# Mutating a nanobody against a Bacteroidota peptidase A2 domain-containing protein

Our target was a peptidase A2 domain-containing protein from Bacteroidota.

Target sequence: MITLPIYKHSYDMSGAHYFVNLSIDDHSVDFLIDTGATNTVISMELAKQLESFSQCINLNENPIITFSDTINEVAIVPIKNFLIGDKLLNNILVVATNFSFIKNQSSLENFKSFDAVLGIDLLSLFNAKIDFKNNMISFYLPSKRFLKKYYNELLENIKKTN

Starting nanobody, numbered sequentially along its chain: QVQLVESGGGSVQAGGSLRLSCAASGTTLRTMNFGWFRQAPGKEREGVAALLGLSGNTYYADSVKGRFTVSLDNAKNTVYLQMNSLKPEDTALYYCAAVVFLLGSPLDPSSYNYWGQGTQVTVSA

Modelled complex:
């Protein structure tokens, strides 16, 4: 079990965002905790700064339909050094894409921009528990053997598609 | 190669039930995200239900909420669509679909890469 502090950022109109600080390739990154996000995502700008980006897999063949534009830049990045507290995980796959949807939220009072979202994929894979009373998140990591097998299969399936 | 094979379609009277199956091969369910889609003659393919293989999260079109249930069986490597209280407007060819990373809407056909051949469901008045 790994327990980390979470940080609340409150907005006018009773909204709030919660963040956890994690390290990827020795970069300290605030991840927005978002159970409504299907995938864990980092901005393409952040991804390109990471050593792991050299191993990315581009998925730019299908346009993503949005109201404002077609998103053509999507990559899968196998993060070599994904640090959660004192536990170092290898080859954790995250999605990298343009964070244009953040521009649409910039009109909120006191908006805190971010470059990373911790989505339901990793929250469920790491068996996360959020303690709002104490502003903590706890992770119950699966075995390294399970993670290796899981991510090897994901990579194999991605390569078969591409 | 990931392959999907649907079964369980057929004819029923309104108010009846059917269970569709989608047998997956070449992958495990936990590494994929699944959708059920349907297409009636002369209409566009529309999303019915979706299930995230790892988290178990589910999504339903408003027209089927409370009547349809999507589920999985990891031991059989199979995704199910339980359809209850069927109506004539549920008549369609039903497809199972899958994708490794669900980047768009769960009920949008363009979000999915792998498709089955479909199974026919016919609901008579």
């Amino acid at each position: 079990m790994i327990t980390l502090p979470i940080y609340k950022h409150s907005y006018d109109m009773s909204g709030a965002h919660y963040f956890v600080n994690l390290s990827i390739d020795d970069h300290s990154v605030d991840f927005l905790i978002d159970t409504g996000a299907t995938n864990t995502v980092i901005s393409m700008e952040l991804a390109k700064q990471l050593e792991s980006f050299s191993q990315c897999i581009n998925l730019n063949e299908n346009p993503i339909i949005t109201f404002s534009d077609t998103i053509n830049e999507v990559a899968i990045v196998p993060i070599k050094n994904f640090l959660i507290g004192d536990k170092l995980l290898n080859n954790i796959l995250v999605v990298a894409t343009n964070f244009s949807f953040i521009k649409n939220q910039s009109s909120l009072e006191n908006f805190k921009s971010f470059d990373a979202v911790l989505g339901i994929d990793l929250l469920s894979l790491f068996n996360a528990k959020i303690d709002f009373k104490n502003n903590m998140i706890s992770f119950y990591l699966p075995s390294k053997r399970f993670l290796k097998k899981y991510y090897n299969e994901l990579l194999e399936n991605i390569k078969k598609t591409n | 190669q990931v392959q999907l094979v649907e079964s369980g379609g057929g004819s029923v009277q309104a108010g009846g039930s059917l269970r569709l199956s989608c047998a997956a091969s070449g992958t495990t369910l936990r590494t994929m995200n699944f959708g059920w889609f349907r297409q009636a003659p002369g209409k566009e393919r529309e999303g019915v239900a979706a299930l995230l293989g790892l988290s178990g999260n589910t999504y339903y079109a408003d027209s089927v909420k409370g009547r349809f249930t999507v589920s999985l069986d990891n031991a059989k490597n199979t995704v199910y669509l339980q359809m209850n209280s069927l109506k004539p407007e549920d008549t369609a060819l039903y497809y199972c679909a899958a994708v490794v990373f669900l980047l768009g809407s769960p009920l949008d056909p363009s979000s999915y890469n792998y498709w089955g051949q479909g199974t026919q469901v016919t609901v008579s008045a």

Every structure and change in binding here was predicted by computation, not measured.

## Trial 1: Gly26Pro/Tyr59Arg

Predicted binding under Gly26Pro/Tyr59Arg was severely impaired, so the starting design remained the incumbent, our best so far. Binder Gly26, in CDR1, had only grazed target Asn157 and Lys160, and Tyr59, in CDR2, had grazed target Thr38. The variant could not be placed reliably on the target, a loss those faint contacts did not explain.

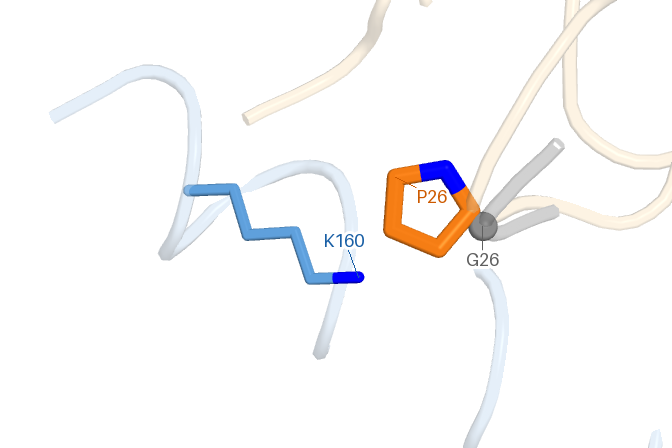
Gly26Pro near target Lys160, with the old side chain gray, the new one orange and target residues blue. These views use one predicted model apiece and draw its polar contacts as dashes; the text counts only contacts that most of the models share.

## Trial 2: Leu102Tyr

The Leu102Tyr variant performed far worse than the incumbent in the predictions. In CDR3, Leu102 had rested against target Thr38 while its backbone hydrogen-bonded to target Asn39. With tyrosine, no dependable pose emerged. The larger ring may have crowded the site and displaced that backbone.

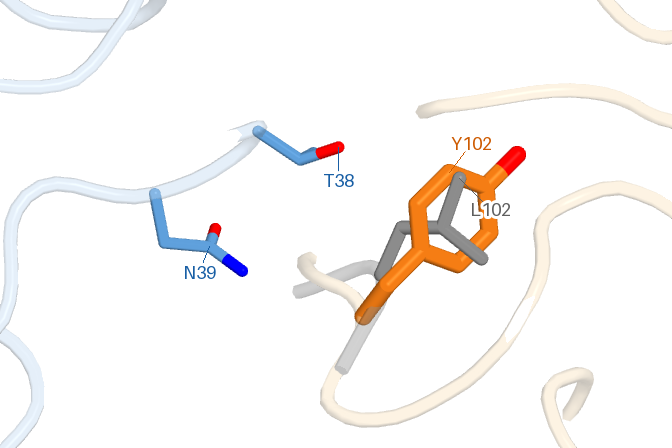
Leu102Tyr, overlaid on the earlier pose, with target Thr38 and Asn39.

## Trial 3: Phe101Tyr/Ser110Gln

Introduced into the incumbent, Phe101Tyr/Ser110Gln produced a loss in predicted binding. In CDR3, Phe101 had occupied a hydrophobic patch of target Ile76, Leu93, Val95 and Ile158, whereas binder Ser110 had merely brushed target Ile65. The new pose was uncertain. Burying a hydroxyl in that patch could have been costly, although neither mutation was tested alone.

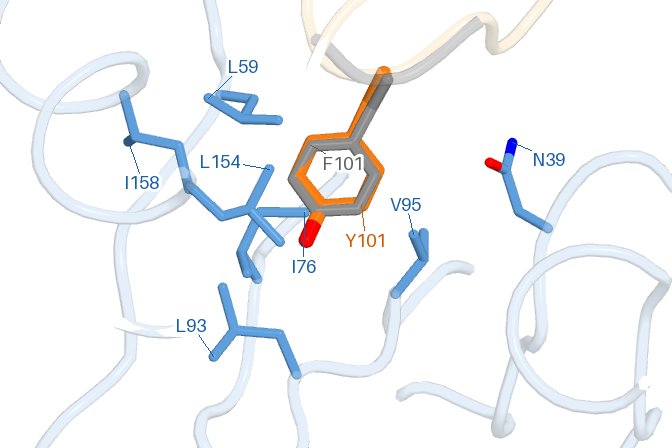
Phe101Tyr among target Ile76, Leu93, Val95 and Ile158.

## Trial 4: Thr28Leu/Met32Glu

Modelled binding under Thr28Leu/Met32Glu was greatly impaired. In CDR1, Thr28 had hydrogen-bonded to target Glu153 through both side chain and backbone, and binder Met32 had leaned on target Asn157. The variant found no convincing placement. Removing a hydroxyl, or bringing a negative charge toward that glutamate, could account for this.

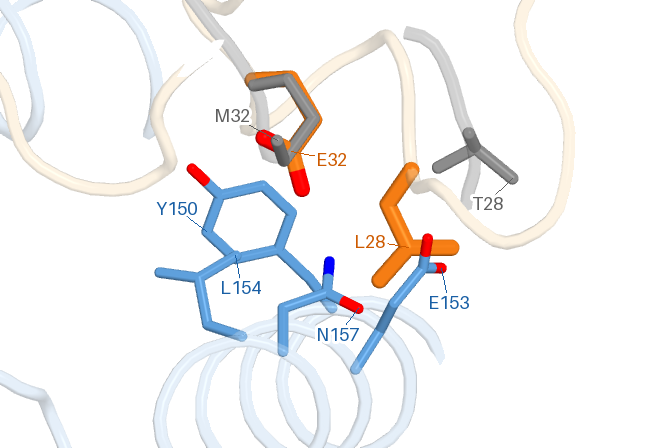
Thr28Leu/Met32Glu, overlaid on the earlier pose, with target Glu153 and Asn157.

## Trial 5: Asn57Thr

The Asn57Thr variant was predicted to perform better than the incumbent, and replaced it. This CDR2 position made only glancing contact with target Ile120, before and after. We could credit the single mutation, but the contacts offered no reason for its benefit.

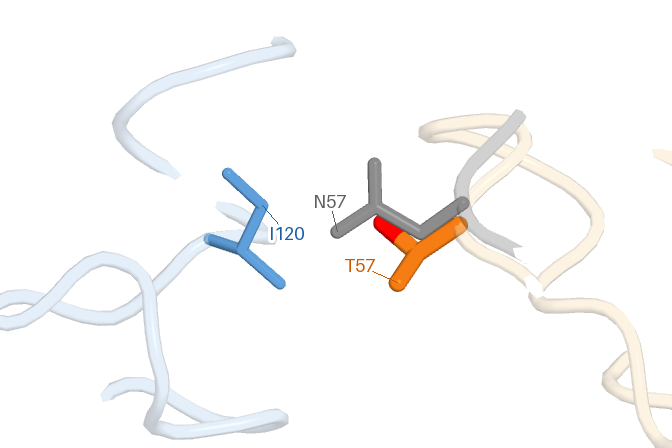
Asn57Thr beside target Ile120.

## Trial 6: Leu54Ile/Ser110Lys

Added to the new incumbent, Leu54Ile/Ser110Lys produced a loss in computed binding. In CDR2, Leu54 had packed against target Asp121, Leu125 and Tyr150; isoleucine kept only the latter two. Binder position 110 had no stable contact either way. Elsewhere, binder Thr28 lost a hydrogen bond to target Glu153, and binder Asn113 came off target Thr161. Perhaps isoleucine, branching nearer the backbone, fitted this helical surface less well.

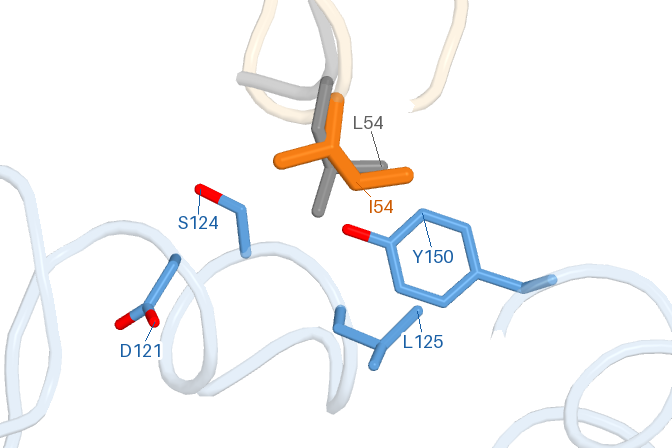
Leu54Ile with target Asp121, Ser124, Leu125 and Tyr150.

## Trial 7: Gly104Leu/Ser110Ile

Predicted binding under Gly104Leu/Ser110Ile was sharply impaired. Binder Gly104 had just reached target Ile64, and binder Ser110 had lacked a consistent partner, so contacts said little about why the pose became unreliable. CDR3 may have needed glycine's small size or backbone freedom.

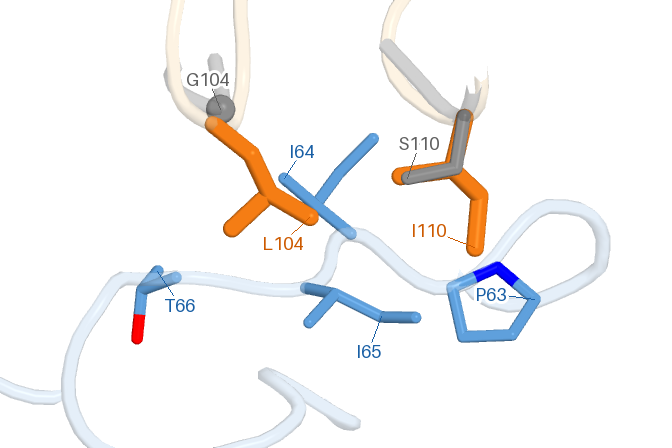
Gly104Leu/Ser110Ile, overlaid on the earlier pose, with target Pro63 through Thr66.

## Trial 8: Thr31Val/Tyr59Ser

The Thr31Val/Tyr59Ser variant fared far worse than the incumbent in the modelling. Binder Thr31 had nestled against target Tyr150, Glu153 and Leu154 and hydrogen-bonded to Asn157 on the same helix. Binder Tyr59 had only skimmed target Thr38. No trustworthy pose remained. Valine kept threonine's shape without its hydroxyl, suggesting that the hydrogen bond mattered, though losing the tyrosine could also have hurt.

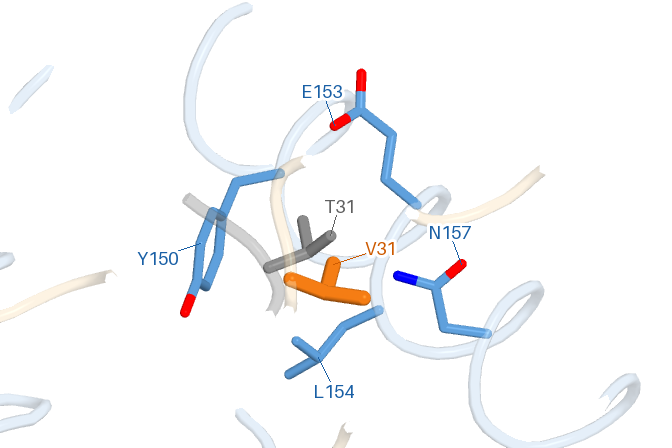
Thr31Val, overlaid on the earlier pose, with target Tyr150, Glu153, Leu154 and Asn157.

## Trial 9: Arg30Asn/Phe101Leu

Arg30Asn/Phe101Leu produced a gain in predicted binding, and both mutations were carried forward. Binder Asn30 lay against target Tyr150, as arginine had. Binder Leu101 retained target Ile76 and Ile158 but gave up Val95. Binder Met32 and Asn113 also lost their packing on target Asn157 and Thr161, respectively. So added contact was not the explanation. Leucine may have suited the hydrophobic patch better, but we could not separate the two mutations.

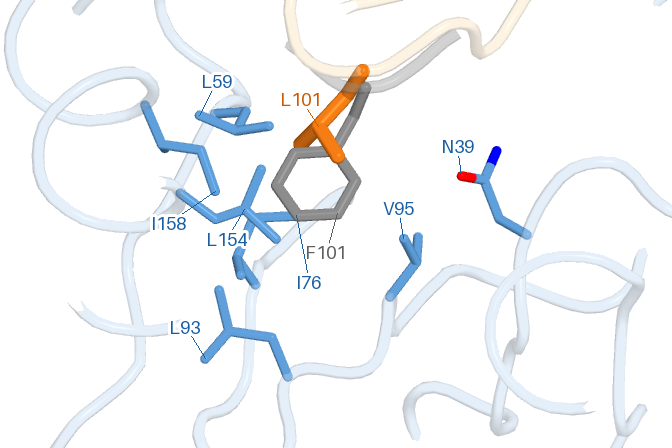
Phe101Leu among target Ile76, Leu93, Val95 and Ile158.

## Trial 10: Asn30Asp/Leu52Lys

Computed binding under Asn30Asp/Leu52Lys was heavily impaired. Binder Asn30 had met target Tyr150, and Leu52, in CDR2, had sat against target Thr38. The variant's placement was unresolved. Both mutations put charge at previously neutral contacts, where shedding water may have been expensive.

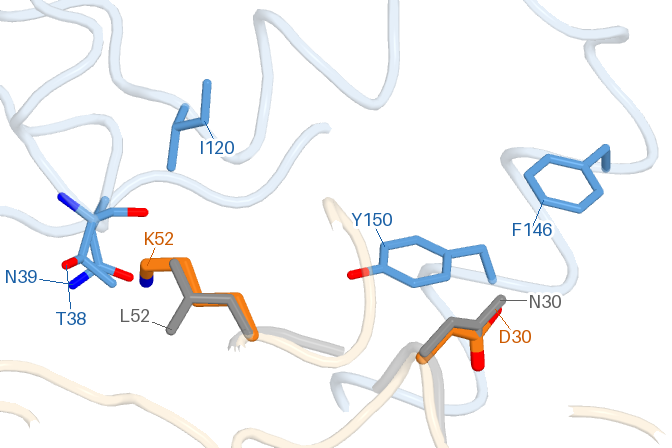
Asn30Asp/Leu52Lys, overlaid on the earlier pose, with target Thr38 and Tyr150.

## Trial 11: Thr27Glu/Thr31Phe

The Thr27Glu/Thr31Phe variant was predicted to perform much worse than the incumbent. Both binder threonines had hydrogen-bonded to target Asn157, with Thr31 also tucked against the surrounding helix. No credible pose survived. Glutamate might have repelled target Glu153, while phenylalanine lacked the hydroxyl and was plausibly too bulky.

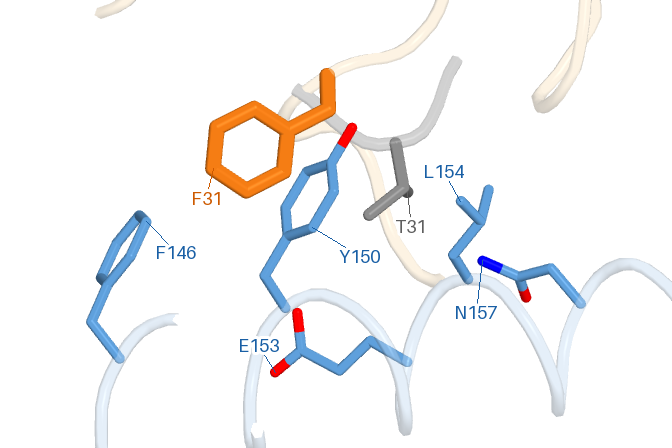
Thr31Phe with target Tyr150, Glu153, Leu154 and Asn157.

## Trial 12: Leu52Gly/Ser110Ile

Introduced into the incumbent, Leu52Gly/Ser110Ile produced a large loss in modelled binding. Glycine removed the side chain that had packed against target Thr38, while binder Ser110 had scarcely contacted target Ile64. The complex became uncertain. Lost packing was a reasonable suspect, although Ser110Ile had also accompanied an earlier large loss.

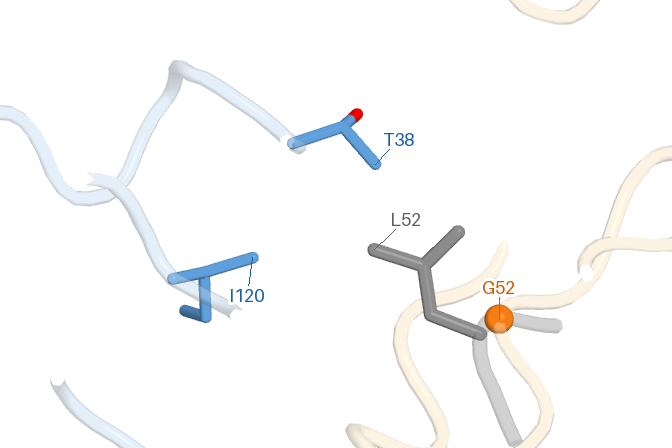
Leu52Gly with target Thr38 and Ile120.

## Trial 13: Val100Thr/Tyr114Lys

Predicted binding under Val100Thr/Tyr114Lys was improved, and this variant became the incumbent. In CDR3, Thr100 kept valine's contacts with target Asn157 and Ile158 and added Leu154. Binder Tyr114 had grazed target Thr161; lysine held no lasting contact. Meanwhile, binder Thr27 regained a hydrogen bond to target Glu153 and binder Met32 returned to target Asn157, although binder Leu103 left target Val95. Together, the mutations may have seated the nanobody better along the helix.

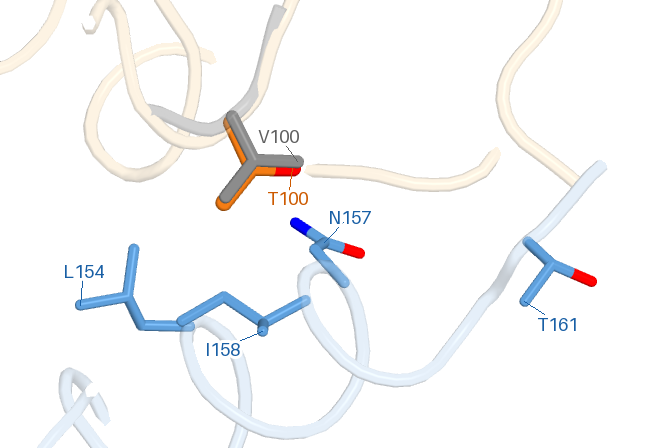
Val100Thr with target Leu154, Asn157, Ile158 and Thr161.

## Trial 14: Thr27Asn/Leu102Thr

The Thr27Asn/Leu102Thr variant performed far below the incumbent in the predictions. Binder Thr27 had hydrogen-bonded to target Glu153 and Asn157, and binder Leu102 had engaged target Thr38 and Asn39. The variant had no well-defined pose. Asparagine, though polar, may have had unsuitable geometry, or the shorter threonine may have failed to replace leucine's packing.

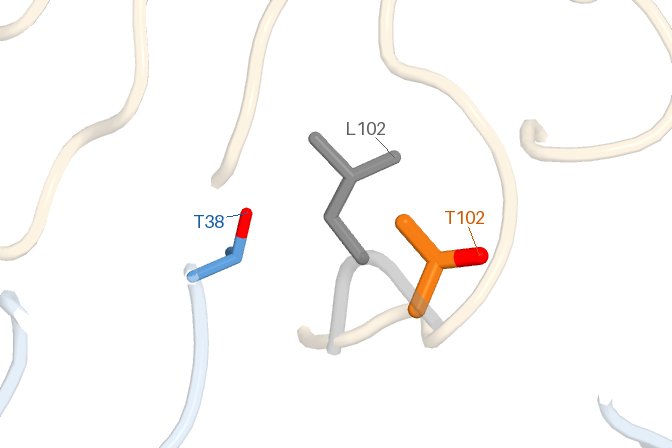
Leu102Thr, overlaid on the earlier pose, with target Thr38.

## Trial 15: Asn30Ala/Lys114Arg

Asn30Ala/Lys114Arg produced essentially no net change in predicted binding, so the incumbent stayed. Alanine surrendered most of asparagine's contact with target Tyr150. Arginine, unlike lysine, hydrogen-bonded to the backbone of target Asn157, and binder Leu54 picked up target Ser124. These changes may have cancelled, or each may have mattered little.

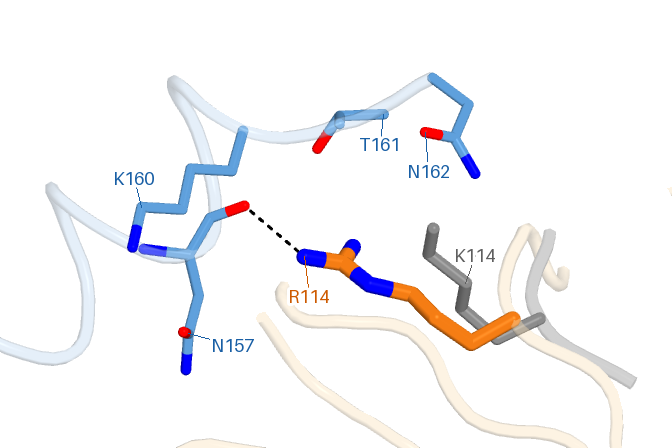
Lys114Arg with target Asn157, Lys160, Thr161 and Asn162.

## Trial 16: Thr31Ser/Leu52Val

Modelled binding under Thr31Ser/Leu52Val was badly impaired. Binder Thr31 had combined helix packing with hydrogen bonds to target Glu153 and Asn157, and binder Leu52 had still rested on target Thr38. Each side chain lost just one carbon, yet the variant could not be positioned with confidence. Serine kept a hydroxyl, so precise shape probably mattered at one or both sites.

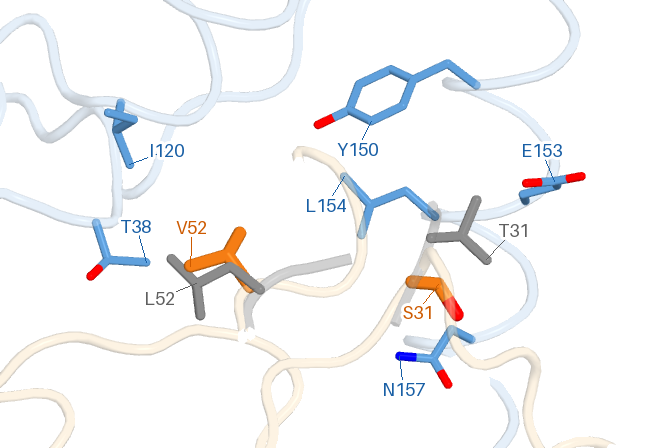
Thr31Ser/Leu52Val with target Thr38, Tyr150, Glu153 and Asn157.

## Trial 17: Thr28Pro/Leu103Tyr

The Thr28Pro/Leu103Tyr variant was predicted to fare far worse than the incumbent. Binder Thr28 had hydrogen-bonded to target Glu153, and proline offered neither a hydroxyl nor a backbone NH. In CDR3, Leu103 had packed against target Ile64, where tyrosine may have been too large. With the pose in doubt, either explanation remained open.

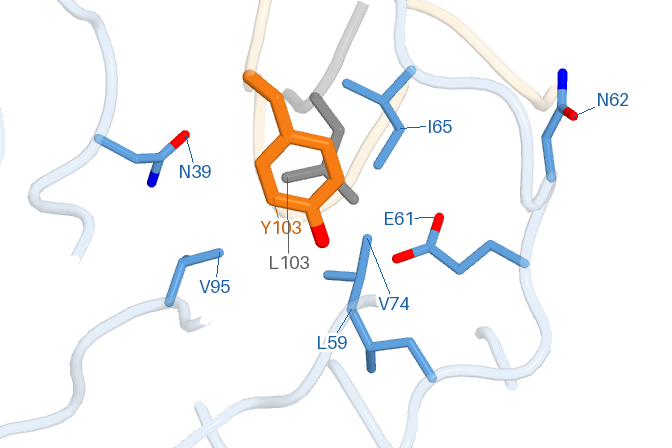
Leu103Tyr with target Asn39, Leu59, Val74 and Val95.

## The final design: Arg30Asn/Asn57Thr/Val100Thr/Phe101Leu/Tyr114Lys

The best design overall came from trial 13. Its predicted binding was far better than the starting nanobody's, with moderate confidence in the modelled interface.

Final sequence: QVQLVESGGGSVQAGGSLRLSCAASGTTLNTMNFGWFRQAPGKEREGVAALLGLSGTTYYADSVKGRFTVSLDNAKNTVYLQMNSLKPEDTALYYCAAVTLLLGSPLDPSSYNKWGQGTQVTVSA

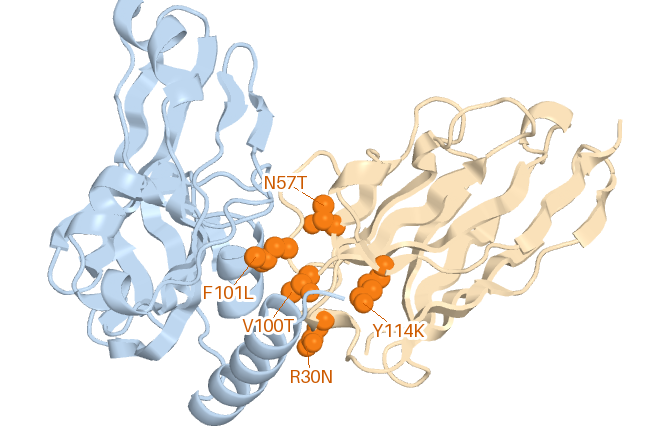
The final complex, with the target pale blue, the binder pale orange and side chains differing from the start as orange spheres.

So what did this target want? Along its helix from Tyr150 to Ile158, the predictions favored small side chains able to hydrogen-bond or pack closely. Binder Thr27, Thr28 and Thr31 supplied the hydrogen bonds to target Glu153 and Asn157, with binder Asn30, Met32 and Thr100 packing alongside.

Elsewhere they favored leucine: binder positions 52 and 102 against target Thr38, 54 against target Asp121, Leu125 and Tyr150, 101 against target Ile76 and Ile158, and 103 against target Ile64. The backbone of binder Leu102 also held target Asn39. Threonine was preferred to asparagine at binder position 57, while positions 30 and 114 allowed some variety.

The predictions argued against replacing the CDR1 threonines, resizing or rebranching the leucines, adding charge at binder positions 32 or 52, and replacing binder Gly26 or Gly104. Most of those cautions came from paired mutations; only Leu102Tyr was disfavored on its own.